Mutating a nanobody against a staphylococcal helix-turn-helix protein

The nanobody covers a mostly helical surface on a helix-turn-helix domain containing protein from Staphylococcus. The patch mixes glutamates, lysines and arginine with aromatic and aliphatic side chains, and it takes in part of a loop.

Target sequence: MIKNLADFTEEERQKAMERYYILEPYFKKLKSVRGVSESAKVPNRKLYNWISRYKNDGLVGLIDKTRKDRNRIKIEESTIKFVQNEYFSNRGISIASIHRKTKQWCNNNTLSEPSYYQVYNIIK

Starting nanobody (VHH): QLQLVESGGGLVQAGGSLRLSCTASGSANAMGWFRQGPGKEREFVAYINVPIGRTYYADSVKGRFTISRDNAKNTLYLQMNSLKSEDTAVYYCAARLDVDSRWDVWGKGTRVTVSS

Predicted complex (target, then binder):
Amino acid sequence: MIKNLADFTEEERQKAMERYYILEPYFKKLKSVRGVSESAKVPNRKLYNWISRYKNDGLVGLIDKTRKDRNRIKIEESTIKFVQNEYFSNRGISIASIHRKTKQWCNNNTLSEPSYYQVYNIIK
Amino acid sequence: QLQLVESGGGLVQAGGSLRLSCTASGSANAMGWFRQGPGKEREFVAYINVPIGRTYYADSVKGRFTISRDNAKNTLYLQMNSLKSEDTAVYYCAARLDVDSRWDVWGKGTRVTVSS
Repeated sequence: MIKNLADFTEEERQKAMERYYILEPYFKKLKSVRGVSESAKVPNRKLYNWISRYKNDGLVGLIDKTRKDRNRIKIEESTIKFVQNEYFSNRGISIASIHRKTKQWCNNNTLSEPSYYQVYNIIK
Repeated sequence: QLQLVESGGGLVQAGGSLRLSCTASGSANAMGWFRQGPGKEREFVAYINVPIGRTYYADSVKGRFTISRDNAKNTLYLQMNSLKSEDTAVYYCAARLDVDSRWDVWGKGTRVTVSS
């Protein structure tokens, strides 16, 4: 299911289309993965990764989800405040417990769930 | 480091045509055009994937603009026909060095003004 292509910029959608068209000879059984790798100058392991993502999520799976190298997700200010309030209001509470509660709270509020590491860094 | 030099901008009446050029000093995985109109965010216009030769266009320019590349001259072109006032912008040549890279290499831009 496409989860809402309209939430992505035209540039992001075009990158996904580029990846699809690189793979298209493979999908049409005109080239092997190695053949596509040679002609499109894309390493084999990237092509297998893209094939897997496409099988799972279609074109949305081919959109660059990106910030792997920067591995930093902007956290909503309300989520930061929730984490801080739980820490200061509950003496001795573990970061694991705060993380679980924060994930529930974010889910109930349609917010992105933070990682354990992100919760840890809010508290230190 | 890869350098990109644009040319071909200018003043043109609505309905007219211009051809932009961008010469690259080296190789890229993709080359393309972006533009920024007055008071607007920079937006994608068109690009070409160099190894496979396939072209990609923003919906707002399909049928009016044509991107092409001369491999021997290492030069990217944008033929802009049926120009409209909303095409007024600074046009930037950009390059992507590798299929997963961002558009990290940018020219200084060339101004296109479309008068009515």

Numbering is sequential along each chain and follows no antibody scheme. All structures and binding changes here come from computer prediction, with nothing measured at the bench. Each mutant is built on the current lead, initially the starting nanobody, and compared with it.

Start with Y47D. Binder Y47, in the framework just before CDR2, hydrogen bonds to the backbone of target Q14 and both rests against and hydrogen bonds to target E18. Predicted binding is diminished by the mutation. The mutant has no reliable pose, but trading a ring for a carboxylate beside E18 plausibly costs packing and adds repulsion.

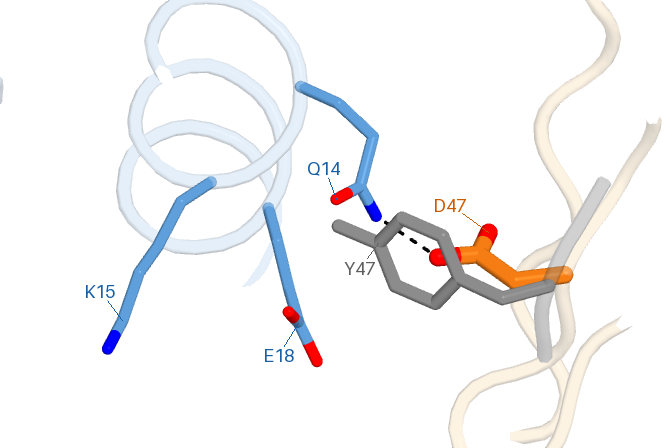
Y47D near target Q14, K15 and E18, with the old side chain gray, the new one orange and target residues blue. Each close-up shows one of several predicted models, with close polar atoms joined by dashes; the text counts only contacts that most of the models share.

V50I enlarges a CDR2 valine that has no consistent contact with the target. With it, the nanobody is expected to bind much as before. The isoleucine finds no lasting partner either, which probably makes the extra carbon irrelevant. The mutation is not kept.

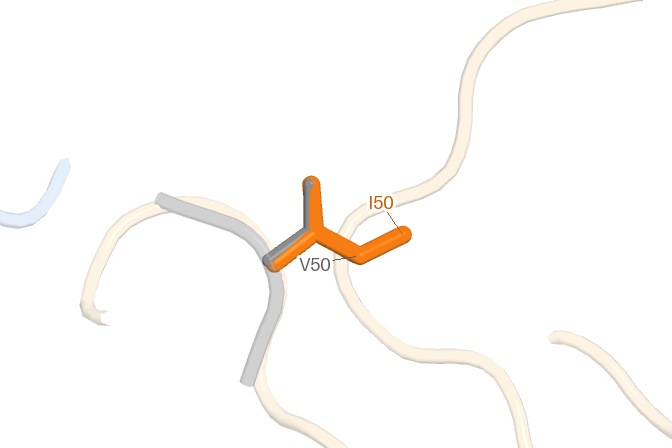
V50I, with no target residue close enough to draw.

Y56N replaces a tyrosine at the end of CDR2 that lies against target E18. Predicted binding drops. No dependable pose emerges, so I can't tell whether losing the ring or introducing the amide is responsible.

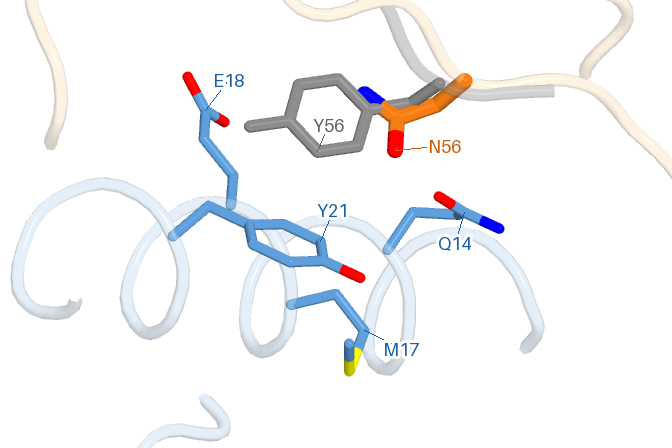
Y56N with target Q14, M17, E18 and Y21.

P51D changes the CDR2 proline that sits on target A40 and K41, where a helix gives way to a loop. The prediction is impaired binding, with the nanobody's placement uncertain. A nearby lysine might seem inviting for aspartate, but proline's compact nonpolar ring and restricted backbone may matter more.

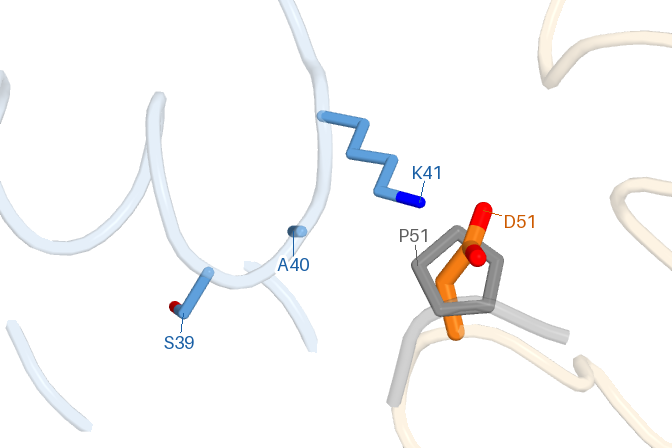
P51D beside target S39, A40 and K41.

Y47N puts a small neutral amide in place of the tyrosine that engages target Q14 and E18. The computed call is about unchanged, and the current lead stays. There is no trustworthy pose, though the contrast with aspartate suggests that charge hurt more than loss of the ring.

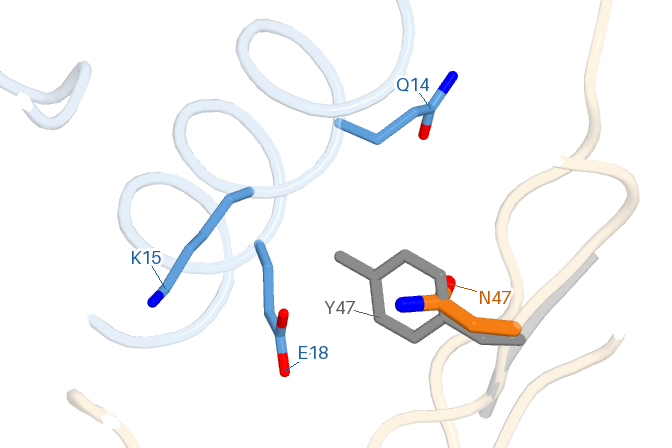
Y47N with target Q14, K15 and E18.

Y56T swaps the ring resting on target E18 for a short, branched alcohol. Modelled binding is diminished, and the complex is too uncertain to explain why. Threonine and asparagine agree only in suggesting that small polar groups suit this position poorly in the starting nanobody.

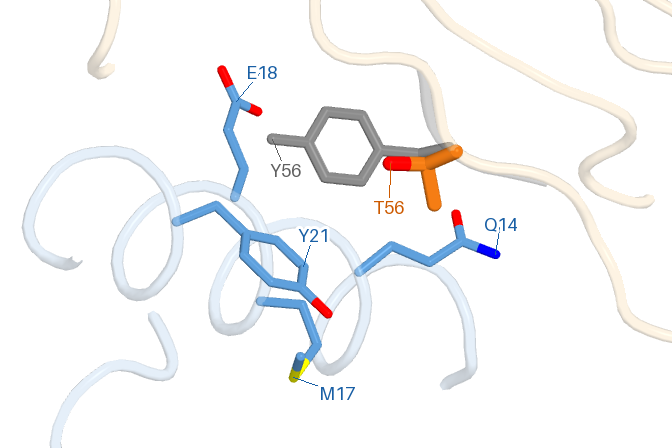
Y56T near target Q14, M17, E18 and Y21.

V99G removes a CDR3 side chain that nestles against target V42 and W50. By the prediction, the mutant may well bind just as before, and it is not carried forward. With no settled pose, the contacts cannot explain why losing this hydrophobic group is tolerated.

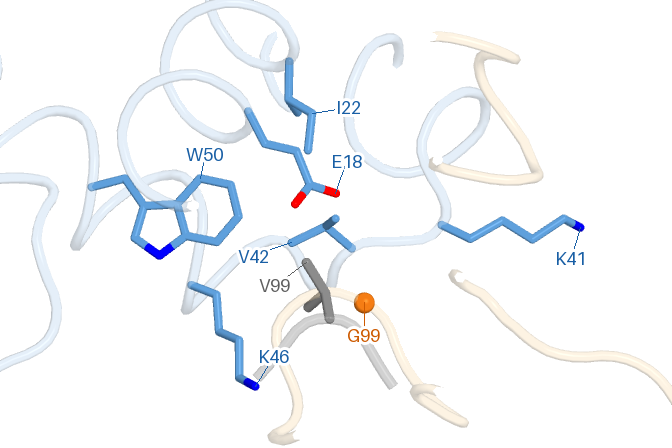
V99G with target residues including V42, K46 and W50.

Y47R/S101Y/R102Q alters the framework and CDR3 together. Binder Y47 engages target Q14 and E18, binder S101 grazes target K15, and binder R102 lies near the similarly charged target R67 and R70. Computed binding falls. The pose is unresolved, and any relief of repulsion at 102 is presumably outweighed, though no single mutation can be blamed.

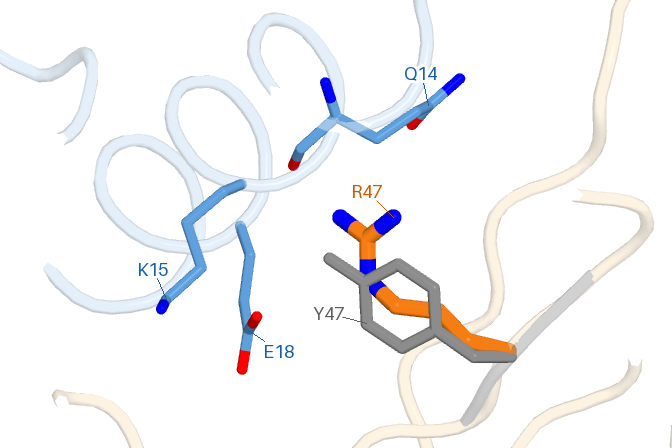
Y47R laid onto the earlier design's pose, with target Q14, K15 and E18.

S101D puts an acid where serine only brushes target K15. The prediction is essentially unaltered binding, so serine stays. The aspartate also just skims K15, apparently without getting into position for a useful salt bridge.

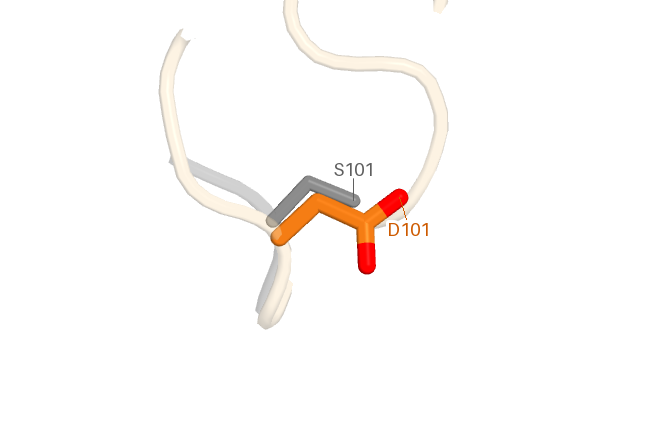
S101D, with no target residue near enough to show.

V99P/S101P/R102K changes the valine on target V42 and W50, the serine grazing target K15, and the arginine near target R67 and R70. The computed call is weaker than the current lead. No clear pose results. The prolines may distort CDR3, but their effects are not separated from the lysine's.

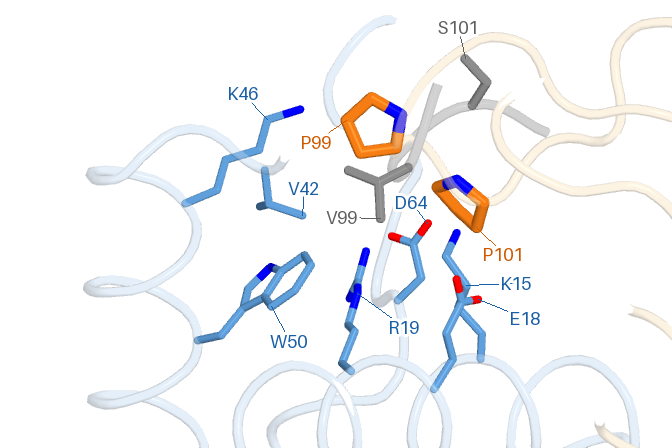
V99P and S101P laid onto the earlier pose, with target residues including K15, V42 and W50.

P51Q/I52F/Y56N reworks the CDR2 region, where the proline touches target A40 and K41, the isoleucine target A40, and the tyrosine target E18. Predicted binding is reduced, and the mutant cannot be placed reliably. Y56N already hurts alone, so this says little about its companions.

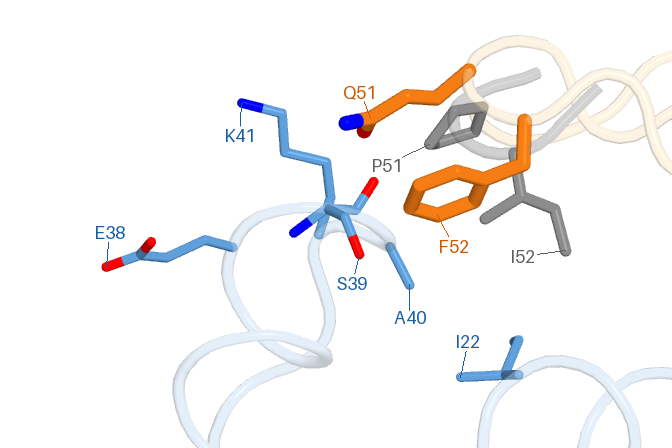
I52F and P51Q laid onto the earlier pose, with target I22, E38, S39, A40 and K41.

V99K exchanges the valine against target V42 and W50 for a long cation. The nanobody is expected to bind less avidly. Lacking a firm pose, I can only infer that lysine fits badly on a nonpolar patch flanked by target K46.

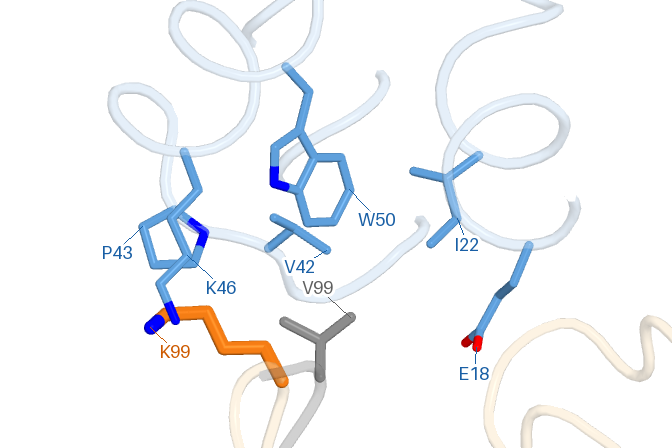
V99K laid onto the earlier pose, with target residues including V42, K46 and W50.

N29Y replaces a CDR1 asparagine that hardly reaches target E18. Predicted binding rises sharply, and this mutant becomes the current lead. Y29 hydrogen bonds to the backbone of target A40. In CDR3, V99 adds packing against target K46 and D100 gains a backbone hydrogen bond to target K15. Meanwhile binder F34 leaves target E11, binder N49 loses its hydrogen bond to target E18, and binder D98 loses its salt bridge to target K46. The longer side chain likely reaches an anchor that asparagine cannot, settling the nanobody well enough to outweigh those losses.

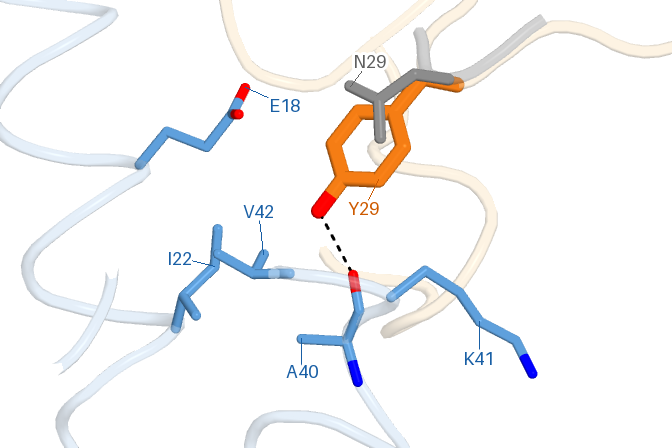
N29Y with target E18, I22, A40, K41 and V42.

R54L/T55P/D100S is built on the N29Y design. Binder R54 leans on target Y21, and binder T55 has no stable partner. Binder D100 forms salt bridges with target R19 and K46, besides its backbone bond to target K15. The prediction is severely impaired binding, with no credible pose. Losing the acid between those bases is an obvious suspect, although the proline or leucine could contribute.

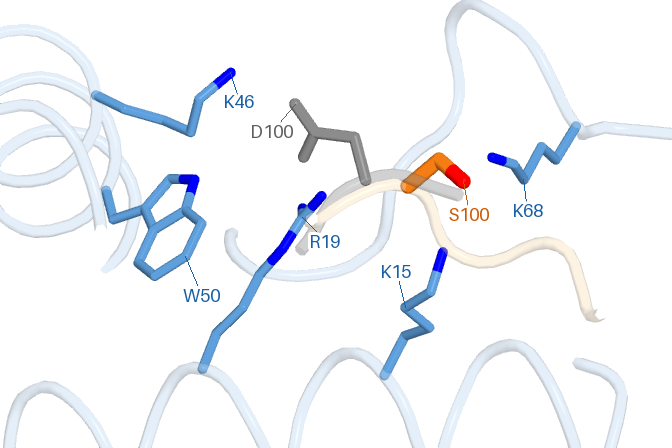
D100S laid onto the earlier pose, with target K15, R19, K46, W50 and K68.

Y47R, now alone, replaces the tyrosine that lies against and hydrogen bonds to target E18. The computed call is weakened binding. R47 hydrogen bonds to target Q14 and makes no salt bridge with E18. Binder N49 regains its bond to E18, and binder Y56 meets target Y21. Given the aspartate result, this position seems to dislike either charge.

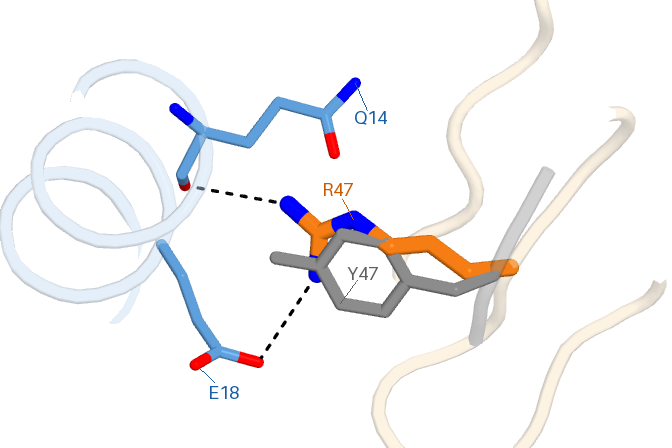
Y47R beside target Q14 and E18.

V99G comes up again, with the valine now contacting target V42, K46 and W50. This time modelled binding is diminished. Glycine only grazes target K15 and W50, and new contacts from binder F34 and F44 to target E11, and from binder N49 to target E18, do not compensate. The valine's packing may count for more once Y29 anchors the interface, so a neutral result need not transfer between backgrounds.

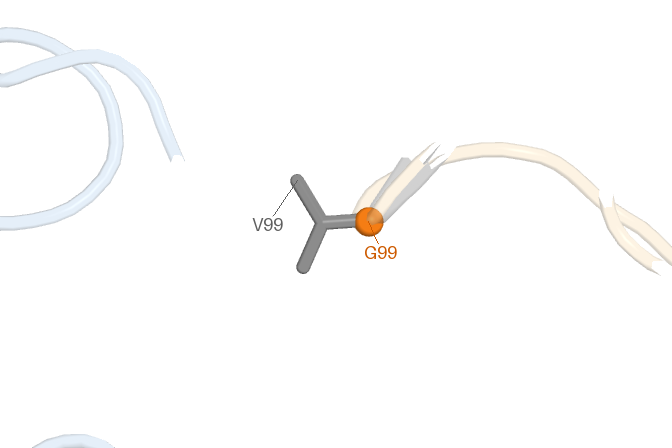
V99G with the old binder laid onto the new pose and no target residue close enough to draw.

R54I substitutes a branched hydrocarbon for the arginine resting on target Y21. The nanobody is expected to bind about as before, and the current lead stands. I54 touches target Y21 and I22, and binder I52 picks up target I22 and S39. The hydrogen bond to target E18 passes from binder Y47 to binder N49. Arginine's charge therefore looks dispensable here.

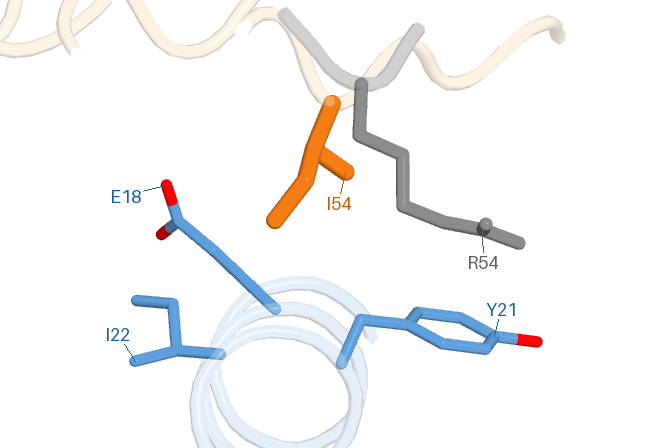
R54I with target E18, Y21 and I22.

Y56A trims the tyrosine lying on target E18 to a methyl group. Predicted binding rises, making N29Y/Y56A the current lead. A56 has no persistent target contact, but binder N49 hydrogen bonds to target E18 and binder I52 reaches target I22. Perhaps CDR2 can now seat itself differently. Asparagine and threonine are more polar and were tried without Y29, so either chemistry or background could explain the contrast.

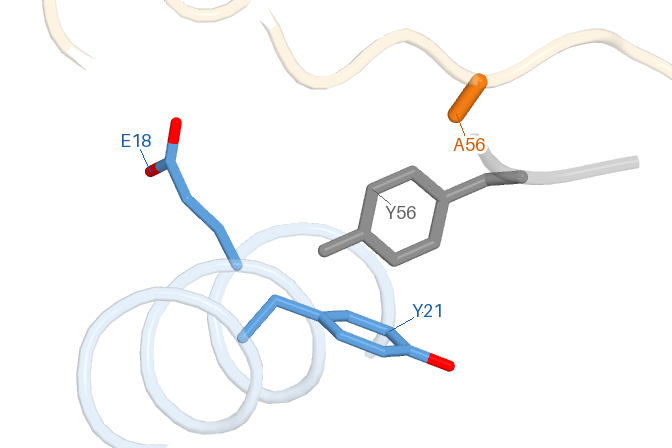
Y56A near target E18 and Y21.

Y47I/R54W/A56Y changes the tyrosine bonded to target E18, the arginine on target Y21, and the alanine that has no regular partner. The prediction is improved binding, and this becomes the current lead. I47 sits against target Q14, while W54 spreads across target M17, E18 and Y21. The restored Y56 takes a new role, hydrogen bonding to target E10 and leaning on target Q14. The broad indole may cover the helix where Y56 once lay, with the smaller I47 leaving room for that tyrosine to shift. None of these mutations is isolated, so the credit goes to the combination.

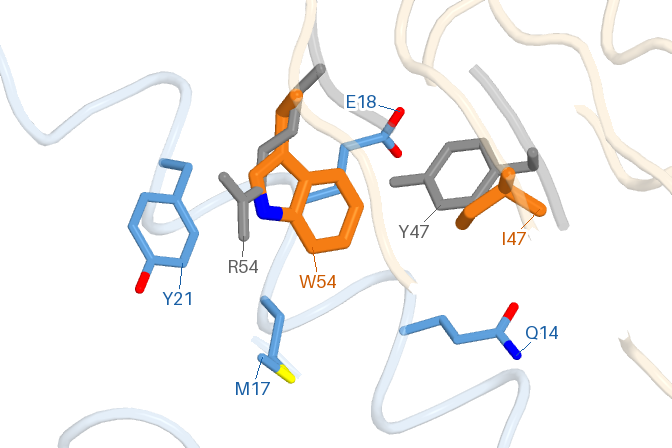
R54W and Y47I with target Q14, M17, E18 and Y21.

That mutant is the best overall. It differs from the start by N29Y/Y47I/R54W and is predicted to bind far better, with a confidently modelled interface.

Final sequence: QLQLVESGGGLVQAGGSLRLSCTASGSAYAMGWFRQGPGKEREFVAIINVPIGWTYYADSVKGRFTISRDNAKNTLYLQMNSLKSEDTAVYYCAARLDVDSRWDVWGKGTRVTVSS

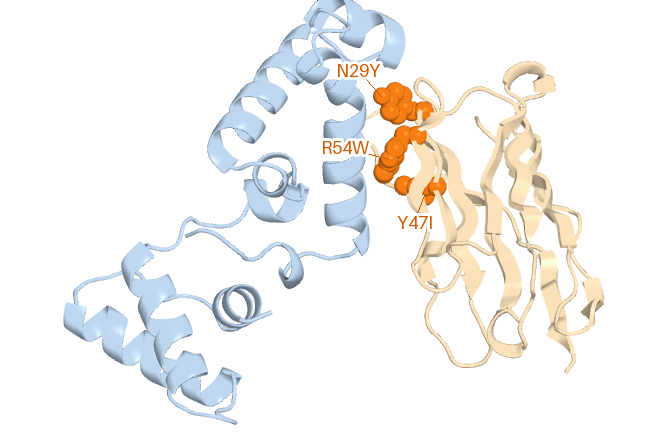
The final complex, with the target pale blue, the binder pale orange and side chains that differ from the start as orange spheres.

For this target, the predictions favor a binder that covers the helix running through target E10 to I22 while also holding the region around target A40. At the latter, they favor tyrosine at binder 29 to reach the backbone, with compact nonpolar P51 and I52 alongside. Along the helix they favor a combination of aliphatic I47 with aromatic W54 and Y56. Binder F44 adds packing there, while binder N49 and R96 give target E18 a hydrogen bond and a salt bridge. In CDR3, the favored design keeps hydrophobic V99 against target V42, K46 and W50, and acidic D100 paired with target R19 and K46.

The predictions argue against either charge at binder 47, an acid at 51, lysine at 99 and, once Y29 is present, glycine at 99. Small polar residues at 56 fare poorly in the starting background, and so do the combinations tried that add proline in CDR3 or, alongside loss of D100, in CDR2. An opposite charge nearby on the target is not enough to justify a charged mutation, since the computed gains here come with neutral side chains of suitable reach and shape.